# Substitutions in a minibinder against a helicase

Our target is a helicase, or possibly one domain of it: MKFRFLLWAMGLLMAKASRNNPAFQQQLQDKDLVFQMQTLDGKVARHFIVSGQRISSKGGLHPQPAFAIAFKDAAYGFATLQAGNKQLAFMQGIQDKSIQIKGNPALVIWFQGLMKYLKPKKKA

We start from this 89-residue minibinder: HKFSDKEIVKLVKKIIKLIRKLIKSGNKEEKFMFSILKKVLEYLVENKKDLTRENFEMALRLLEDIKKKNPTPILQKAIDILKEIIKNV

Co-folded model of the target and the binder:
Amino acid sequence: MKFRFLLWAMGLLMAKASRNNPAFQQQLQDKDLVFQMQTLDGKVARHFIVSGQRISSKGGLHPQPAFAIAFKDAAYGFATLQAGNKQLAFMQGIQDKSIQIKGNPALVIWFQGLMKYLKPKKKA
Amino acid sequence: HKFSDKEIVKLVKKIIKLIRKLIKSGNKEEKFMFSILKKVLEYLVENKKDLTRENFEMALRLLEDIKKKNPTPILQKAIDILKEIIKNV
Repeated sequence: MKFRFLLWAMGLLMAKASRNNPAFQQQLQDKDLVFQMQTLDGKVARHFIVSGQRISSKGGLHPQPAFAIAFKDAAYGFATLQAGNKQLAFMQGIQDKSIQIKGNPALVIWFQGLMKYLKPKKKA
Repeated sequence: HKFSDKEIVKLVKKIIKLIRKLIKSGNKEEKFMFSILKKVLEYLVENKKDLTRENFEMALRLLEDIKKKNPTPILQKAIDILKEIIKNV
């Protein structure tokens, strides 16, 4: 449940940033692609549609994403996205194959740049 | 029993107030999840096209999952309001 929730929230918050945040919009310039985040078995999946400096998302698998980030299971995906140092968590997961990249791996670096816009700004 | 967008937004704002209290009293993981949920609910208040049963059901599933481990009256009140929205969206 937690991983599915994070993917859902990511889709809505990226859609908001794509309309309201000029720095985020700049990261989408000249991108026309679909990317995907999923578990290896595909039971939890969400794909993100990037076009016209906008992002939207939909639950489930897309037939041909430009790249996909596949986590060995939902618990691992949640832990990676919750990590304080997400860059380190992704690097370690890719190295030990707990995270597998399908498609163009250069786009993963671009994707990591987007994730900074999803951090909670308020601390309780 | 359909609610108008204005009625739904009013109820979502009540849930946001309850979520603020849950952020204050929650453990580290709960603060993370509730903070993200609060941002999403604020987005829904501003984007009425996304006041959908699917989105409210995802929020409800999260709250029910948290309740299994840490039931509180504030959390139950947020769940009850969200169920009323889903029934009438």

Every structure and every change in binding here comes from computer prediction, with nothing measured at the bench.

## Leu37 to Ala and Arg61 to Lys

We begin with binder Leu37 to Ala and Arg61 to Lys, and predicted binding is far weaker. In the parent sequence, Leu37 rests against target Phe5, and Arg61 against target Met1. The variant cannot be placed reliably on the target, so we have no new contacts to compare. We keep the parent.

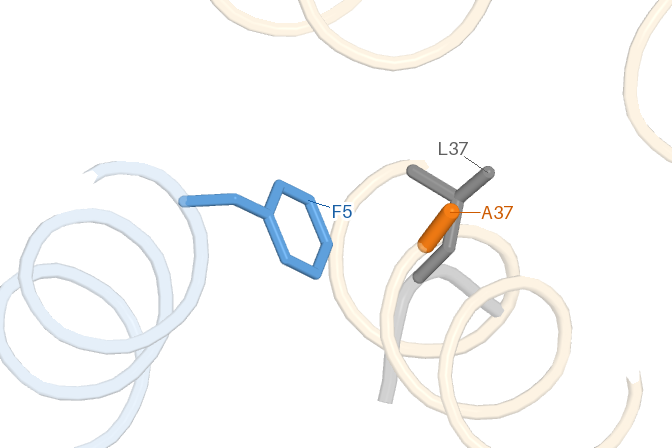
Binder Leu37 to Ala beside target Phe5, with the old side chain gray, the new one orange and target residues blue. Dashes in these pictures mark polar contacts in a single prediction; the text goes by what most predictions agree on, which may be fewer bonds.

## Met58 to Ile and Arg61 to Asp

Changing Met58 to Ile and Arg61 to Asp is predicted to diminish binding sharply. Binder Met58 reaches target Arg4 and Trp8, whereas isoleucine reaches only Trp8. Asp61 still meets target Met1 and removes a positive charge near Arg4. That sounds helpful, but any benefit is outweighed, and we discard the pair.

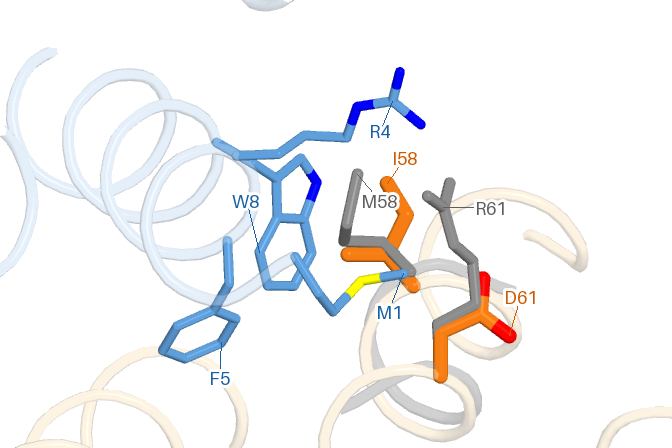
Met58 to Ile and Arg61 to Asp, with target Met1, Arg4, Phe5 and Trp8.

## Asn47 to Lys

With Asn47 to Lys, the variant scores above the parent sequence and replaces it. This binder loop position grazes target Arg19 before and target Asn20 afterward, while binder Tyr43 loses contact with target Leu12. These contacts don't explain the gain.

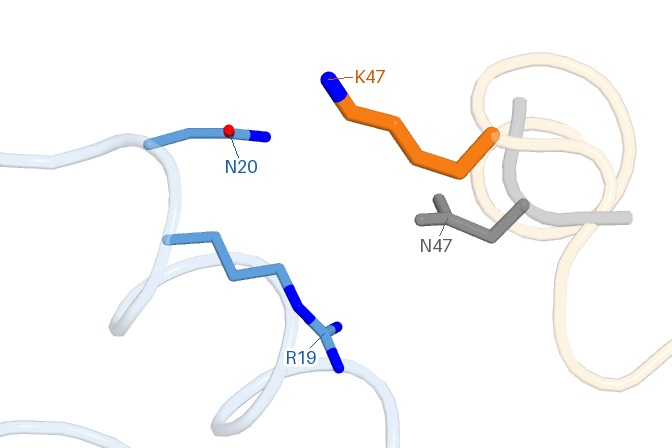
Asn47 to Lys, with target Arg19 and Asn20.

## Lys39 to Ser and Asp50 to Thr

Now take Lys39 to Ser with Asp50 to Thr. The predicted effect is positive, and we carry both forward. In the binder's second helix, position 39 trades target Pro120 for Leu13. Loop position 50 gives up a faint contact with target Leu12. Binder Tyr43 regains Leu12 but loses its hydrogen bond to target Arg19. The small serine may let the helix settle differently, though we can't separate the two substitutions.

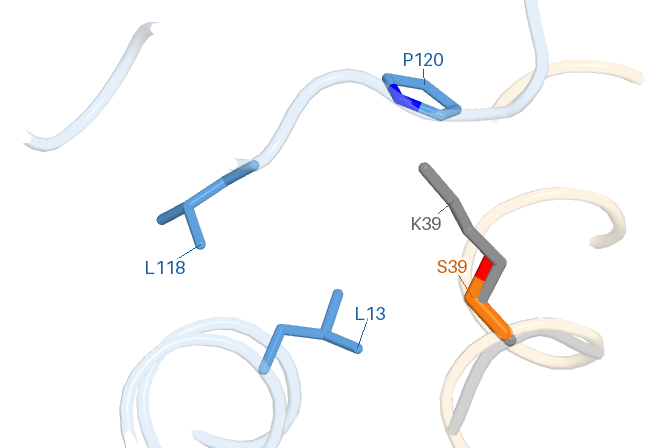
Lys39 to Ser, with target Leu13, Leu118 and Pro120.

## Lys38 to Gln and Met58 to Ile

Lys38 to Gln with Met58 to Ile scores far below the parent sequence, so we keep neither. Binder position 38 has no lasting target contact either way, while position 58 again loses target Arg4. Two poor variants now share this isoleucine, suggesting that a branched side chain can't replace methionine's flexible reach.

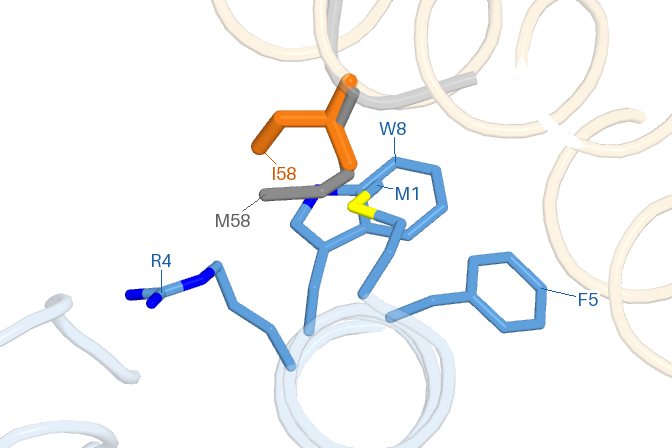
Met58 to Ile, with target Met1, Arg4, Phe5 and Trp8.

## Met33 to Leu and Ile36 to Thr

Together, Met33 to Leu and Ile36 to Thr are predicted to boost binding, and both join the parent sequence. In the second helix, Leu33 keeps methionine's contacts with target Lys2, Phe5 and Phe78. Thr36 stays on target Phe5 but lets go of Pro120. Perhaps leucine fills the same space with less flexibility to lose, although either substitution could be responsible.

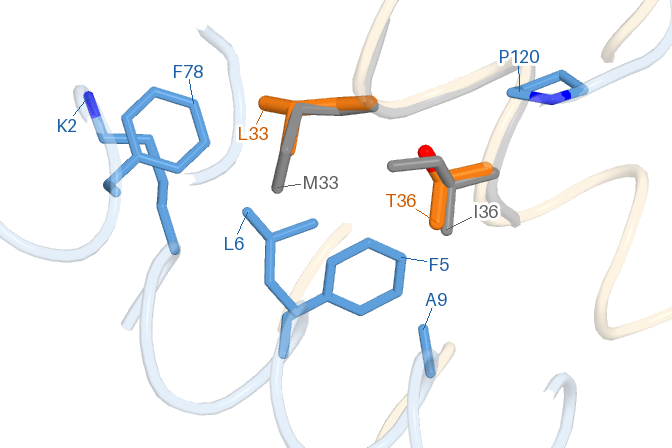
Met33 to Leu and Ile36 to Thr, with target residues including Lys2, Phe5, Phe78 and Pro120.

## Val45 to Ala and Lys77 to Glu

Val45 to Ala with Lys77 to Glu leaves predicted binding about the same. These binder positions, in the second and fourth helices, make no consistent target contact before or after. The parent sequence stays.

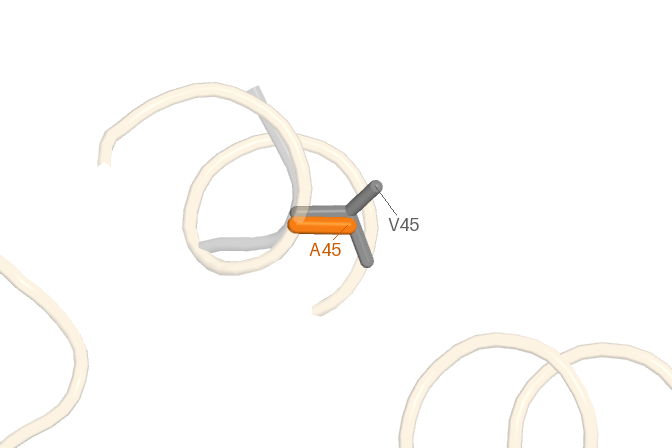
Val45 to Ala, with no target residue close enough to draw.

## Leu62 to Trp and Asp65 to Gln

For Leu62 to Trp with Asp65 to Gln, the predicted effect is strongly negative, and we drop both. In the third helix, Trp62 adds target Lys2 to the existing Phe5 contact. Where Asp65 leans on target Met1, glutamine forms a hydrogen bond to its backbone. However, binder Leu33 loses Lys2 and binder Arg61 loses Met1, so the bulky tryptophan may be displacing its neighbors.

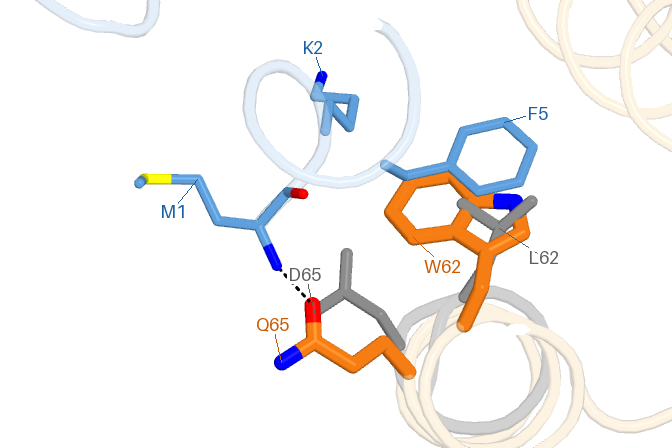
Leu62 to Trp and Asp65 to Gln, with target Met1, Lys2 and Phe5.

## Leu62 to Ile

What about Leu62 to Ile alone? It scores about level with the parent sequence, which we retain. Isoleucine keeps target Phe5 and adds Met1 and Lys2. A similarly sized hydrophobic residue seems acceptable here, but notice that extra contacts bring no evident gain.

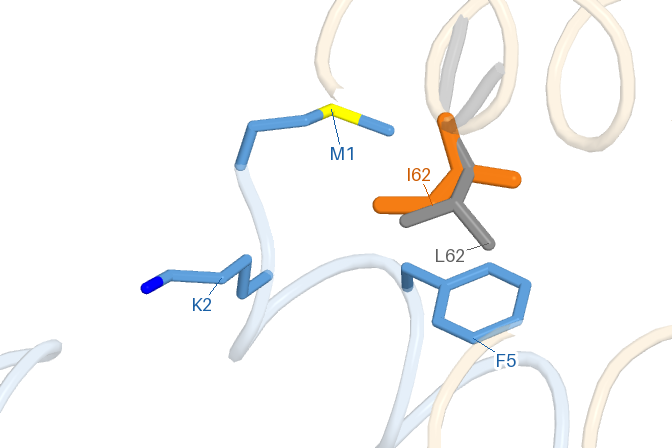
Leu62 to Ile, with target Met1, Lys2 and Phe5.

## Leu33 to Phe and Thr36 to Tyr

With Leu33 to Phe and Thr36 to Tyr, predicted binding is weaker. Phe33 keeps leucine's partners, and Tyr36 extends beyond target Phe5 to Leu6, Leu13 and Pro120. Meanwhile, binder Glu29 no longer nestles against target Lys2 and Phe78. Two added rings may crowd this stretch of helix, and we leave them behind.

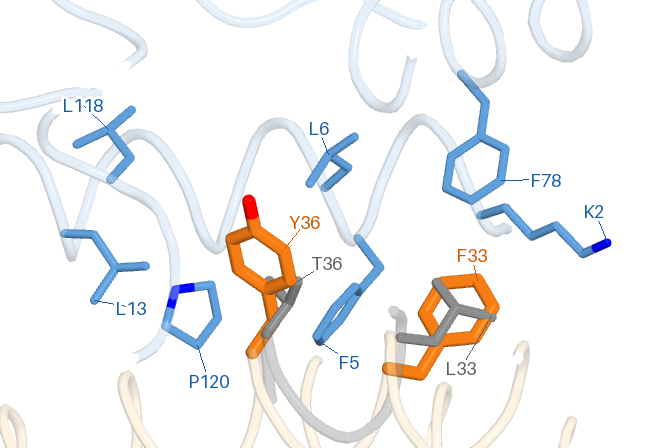
Leu33 to Phe and Thr36 to Tyr, with target residues including Lys2, Phe5, Leu6, Leu13, Phe78 and Pro120.

## Ile15 to Val

Ile15 to Val has essentially no predicted effect and isn't carried forward. Neither side chain engages the target from this spot in the binder's first helix.

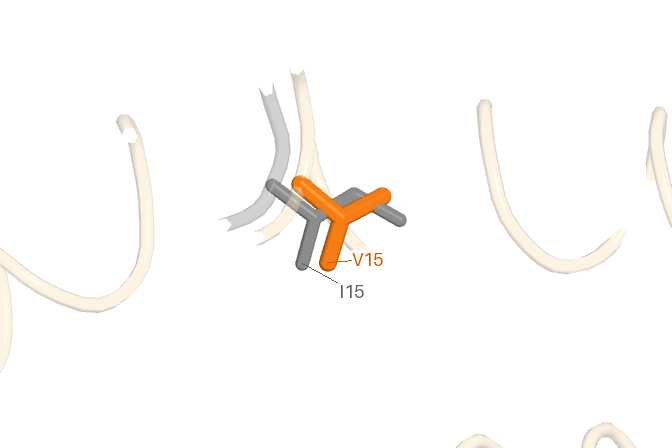
Ile15 to Val, with no target residue near enough to show.

## Arg61 to Ala

Arg61 to Ala scores about the same as the parent sequence, so arginine stays. Both residues touch target Met1, and the long charged side chain appears dispensable. Thinking back, that makes Leu37 to Ala the likelier culprit in our first variant.

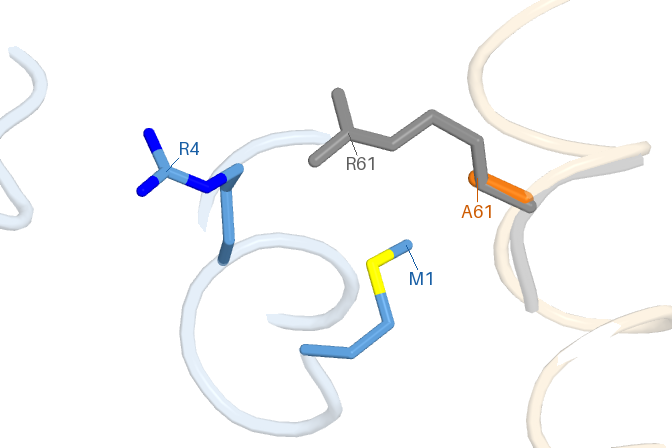
Arg61 to Ala, with target Met1 and Arg4.

## Glu46 to Arg

Next is Glu46 to Arg, and predicted binding hardly moves. Reversing this charge in the second helix removes a salt bridge to target Lys16, leaving arginine without a regular partner. The bridge apparently contributes little. We stay with the parent sequence.

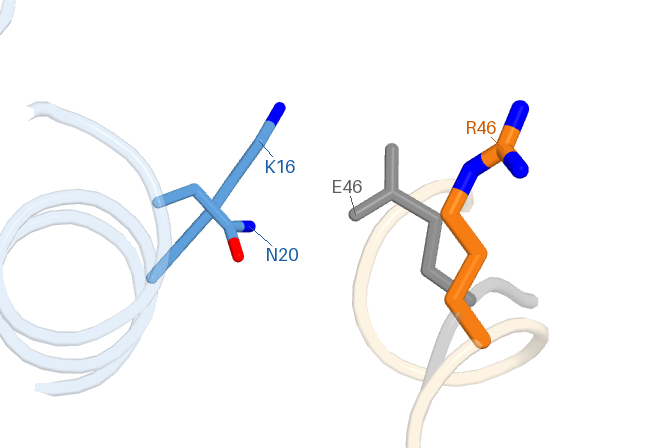
Glu46 to Arg, with target Lys16 and Asn20.

## Phe32 to Thr and Asn55 to Leu

Phe32 to Thr with Asn55 to Leu is predicted to diminish binding greatly, and neither is kept. Binder Phe32 spans target Leu6, Phe78 and Gln82, while threonine reaches only Gln82. Leu55 still lies against target Trp8 but cannot make asparagine's hydrogen bond. Either loss could matter.

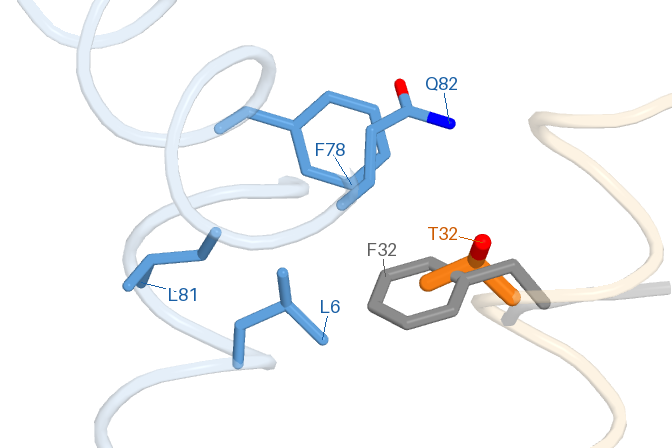
Phe32 to Thr, with target Leu6, Phe78, Leu81 and Gln82.

## Leu33 to Tyr and Arg61 to Met

Combine Leu33 to Tyr with Arg61 to Met, and the variant scores far below the parent sequence, which stands. Both positions keep their partners. Yet binder Glu29 loses its packing against target Lys2 and Phe78, and binder Phe32 loses target Leu6. Again, a ring at 33 may disturb its neighbors, though we haven't seen it alone.

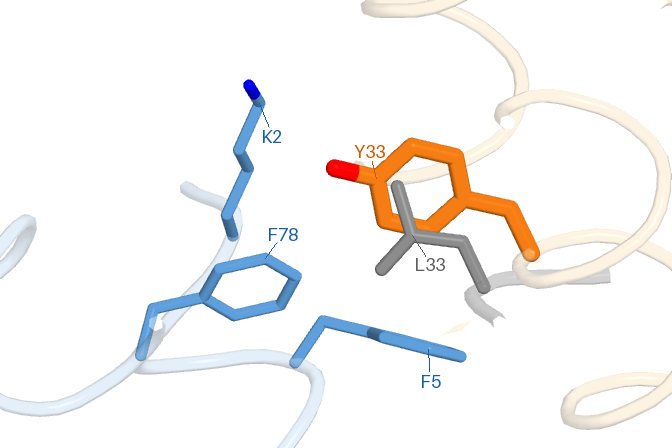
Leu33 to Tyr, with target Lys2, Phe5 and Phe78.

## Ser35 to Ala and Asp65 to Glu

For Ser35 to Ala with Asp65 to Glu, the predicted effect is roughly neutral. Binder position 35 gains only a glancing contact with target Pro120, and Glu65 preserves both the charge and the contact with target Met1. We adopt neither.

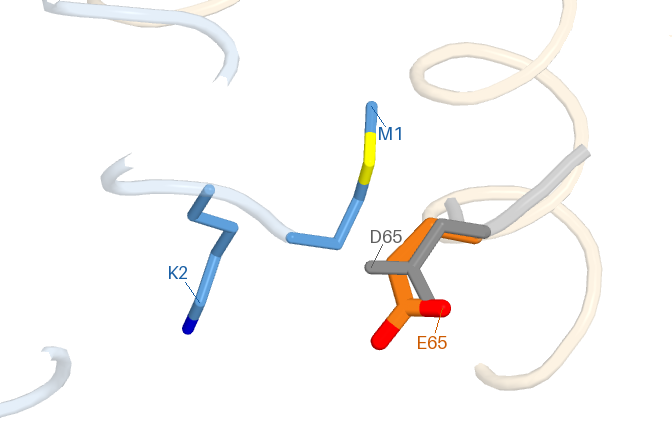
Asp65 to Glu, with target Met1 and Lys2.

## Tyr43 to Gln and Arg61 to Ile

With Tyr43 to Gln and Arg61 to Ile, predicted binding is much weaker, so the parent sequence remains. Gln43 keeps target Leu12 and Lys16 and adds a hydrogen bond to Leu12's backbone, but binder Ser39 loses target Leu13. Ile61 still touches target Met1. Since position 61 tolerates alanine, we might suspect the missing tyrosine ring, though branched isoleucine could carry its own cost.

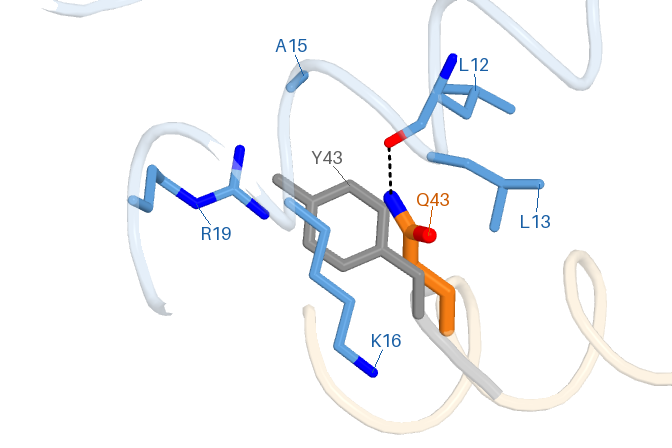
Tyr43 to Gln, with target Leu12, Leu13, Ala15, Lys16 and Arg19.

## What this target wants from a binder

Our best design carries Met33 to Leu, Ile36 to Thr, Lys39 to Ser, Asn47 to Lys and Asp50 to Thr. Its interface is confidently modelled, and its predicted binding is far stronger than at the start.

Here is its sequence: HKFSDKEIVKLVKKIIKLIRKLIKSGNKEEKFLFSTLKSVLEYLVEKKKTLTRENFEMALRLLEDIKKKNPTPILQKAIDILKEIIKNV

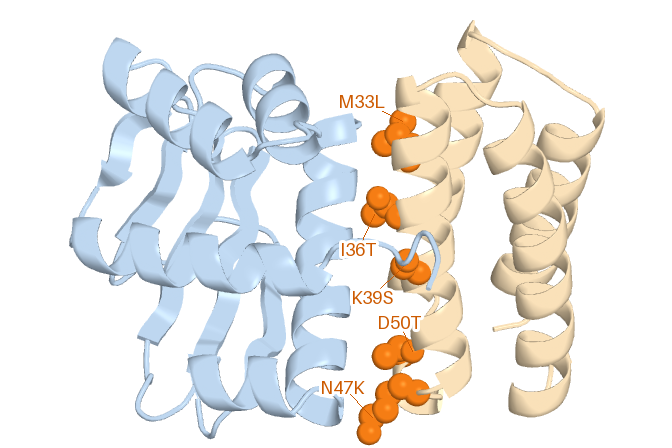
The final complex, with the target pale blue, the binder pale orange and side chains that differ from the start as orange spheres.

The predictions favor covering the target's hydrophobic helical surface with the binder's second and third helices. Around target Phe5, they favor medium-sized side chains: binder Leu33, Thr36, Leu37, and leucine or isoleucine at 62. At target Trp8, they favor flexible Met58 and hydrogen-bonding Asn55, alongside Val40, which we never vary. Aromatic rings seem to suit binder position 32, against target Leu6 and Phe78, and position 43, against target Leu12 and Lys16. The binder's charges at 46 and 61 look optional.

The predictions argue against added bulk at binder positions 33, 36 and 62, shrinking 32 or 37, isoleucine at 58, and giving up Tyr43's ring or Asn55's hydrogen bond. Those warnings come from paired substitutions, so each is an inference. Overall, the predictions favor side chains that fit without disturbing their neighbors over those that simply touch more of the target.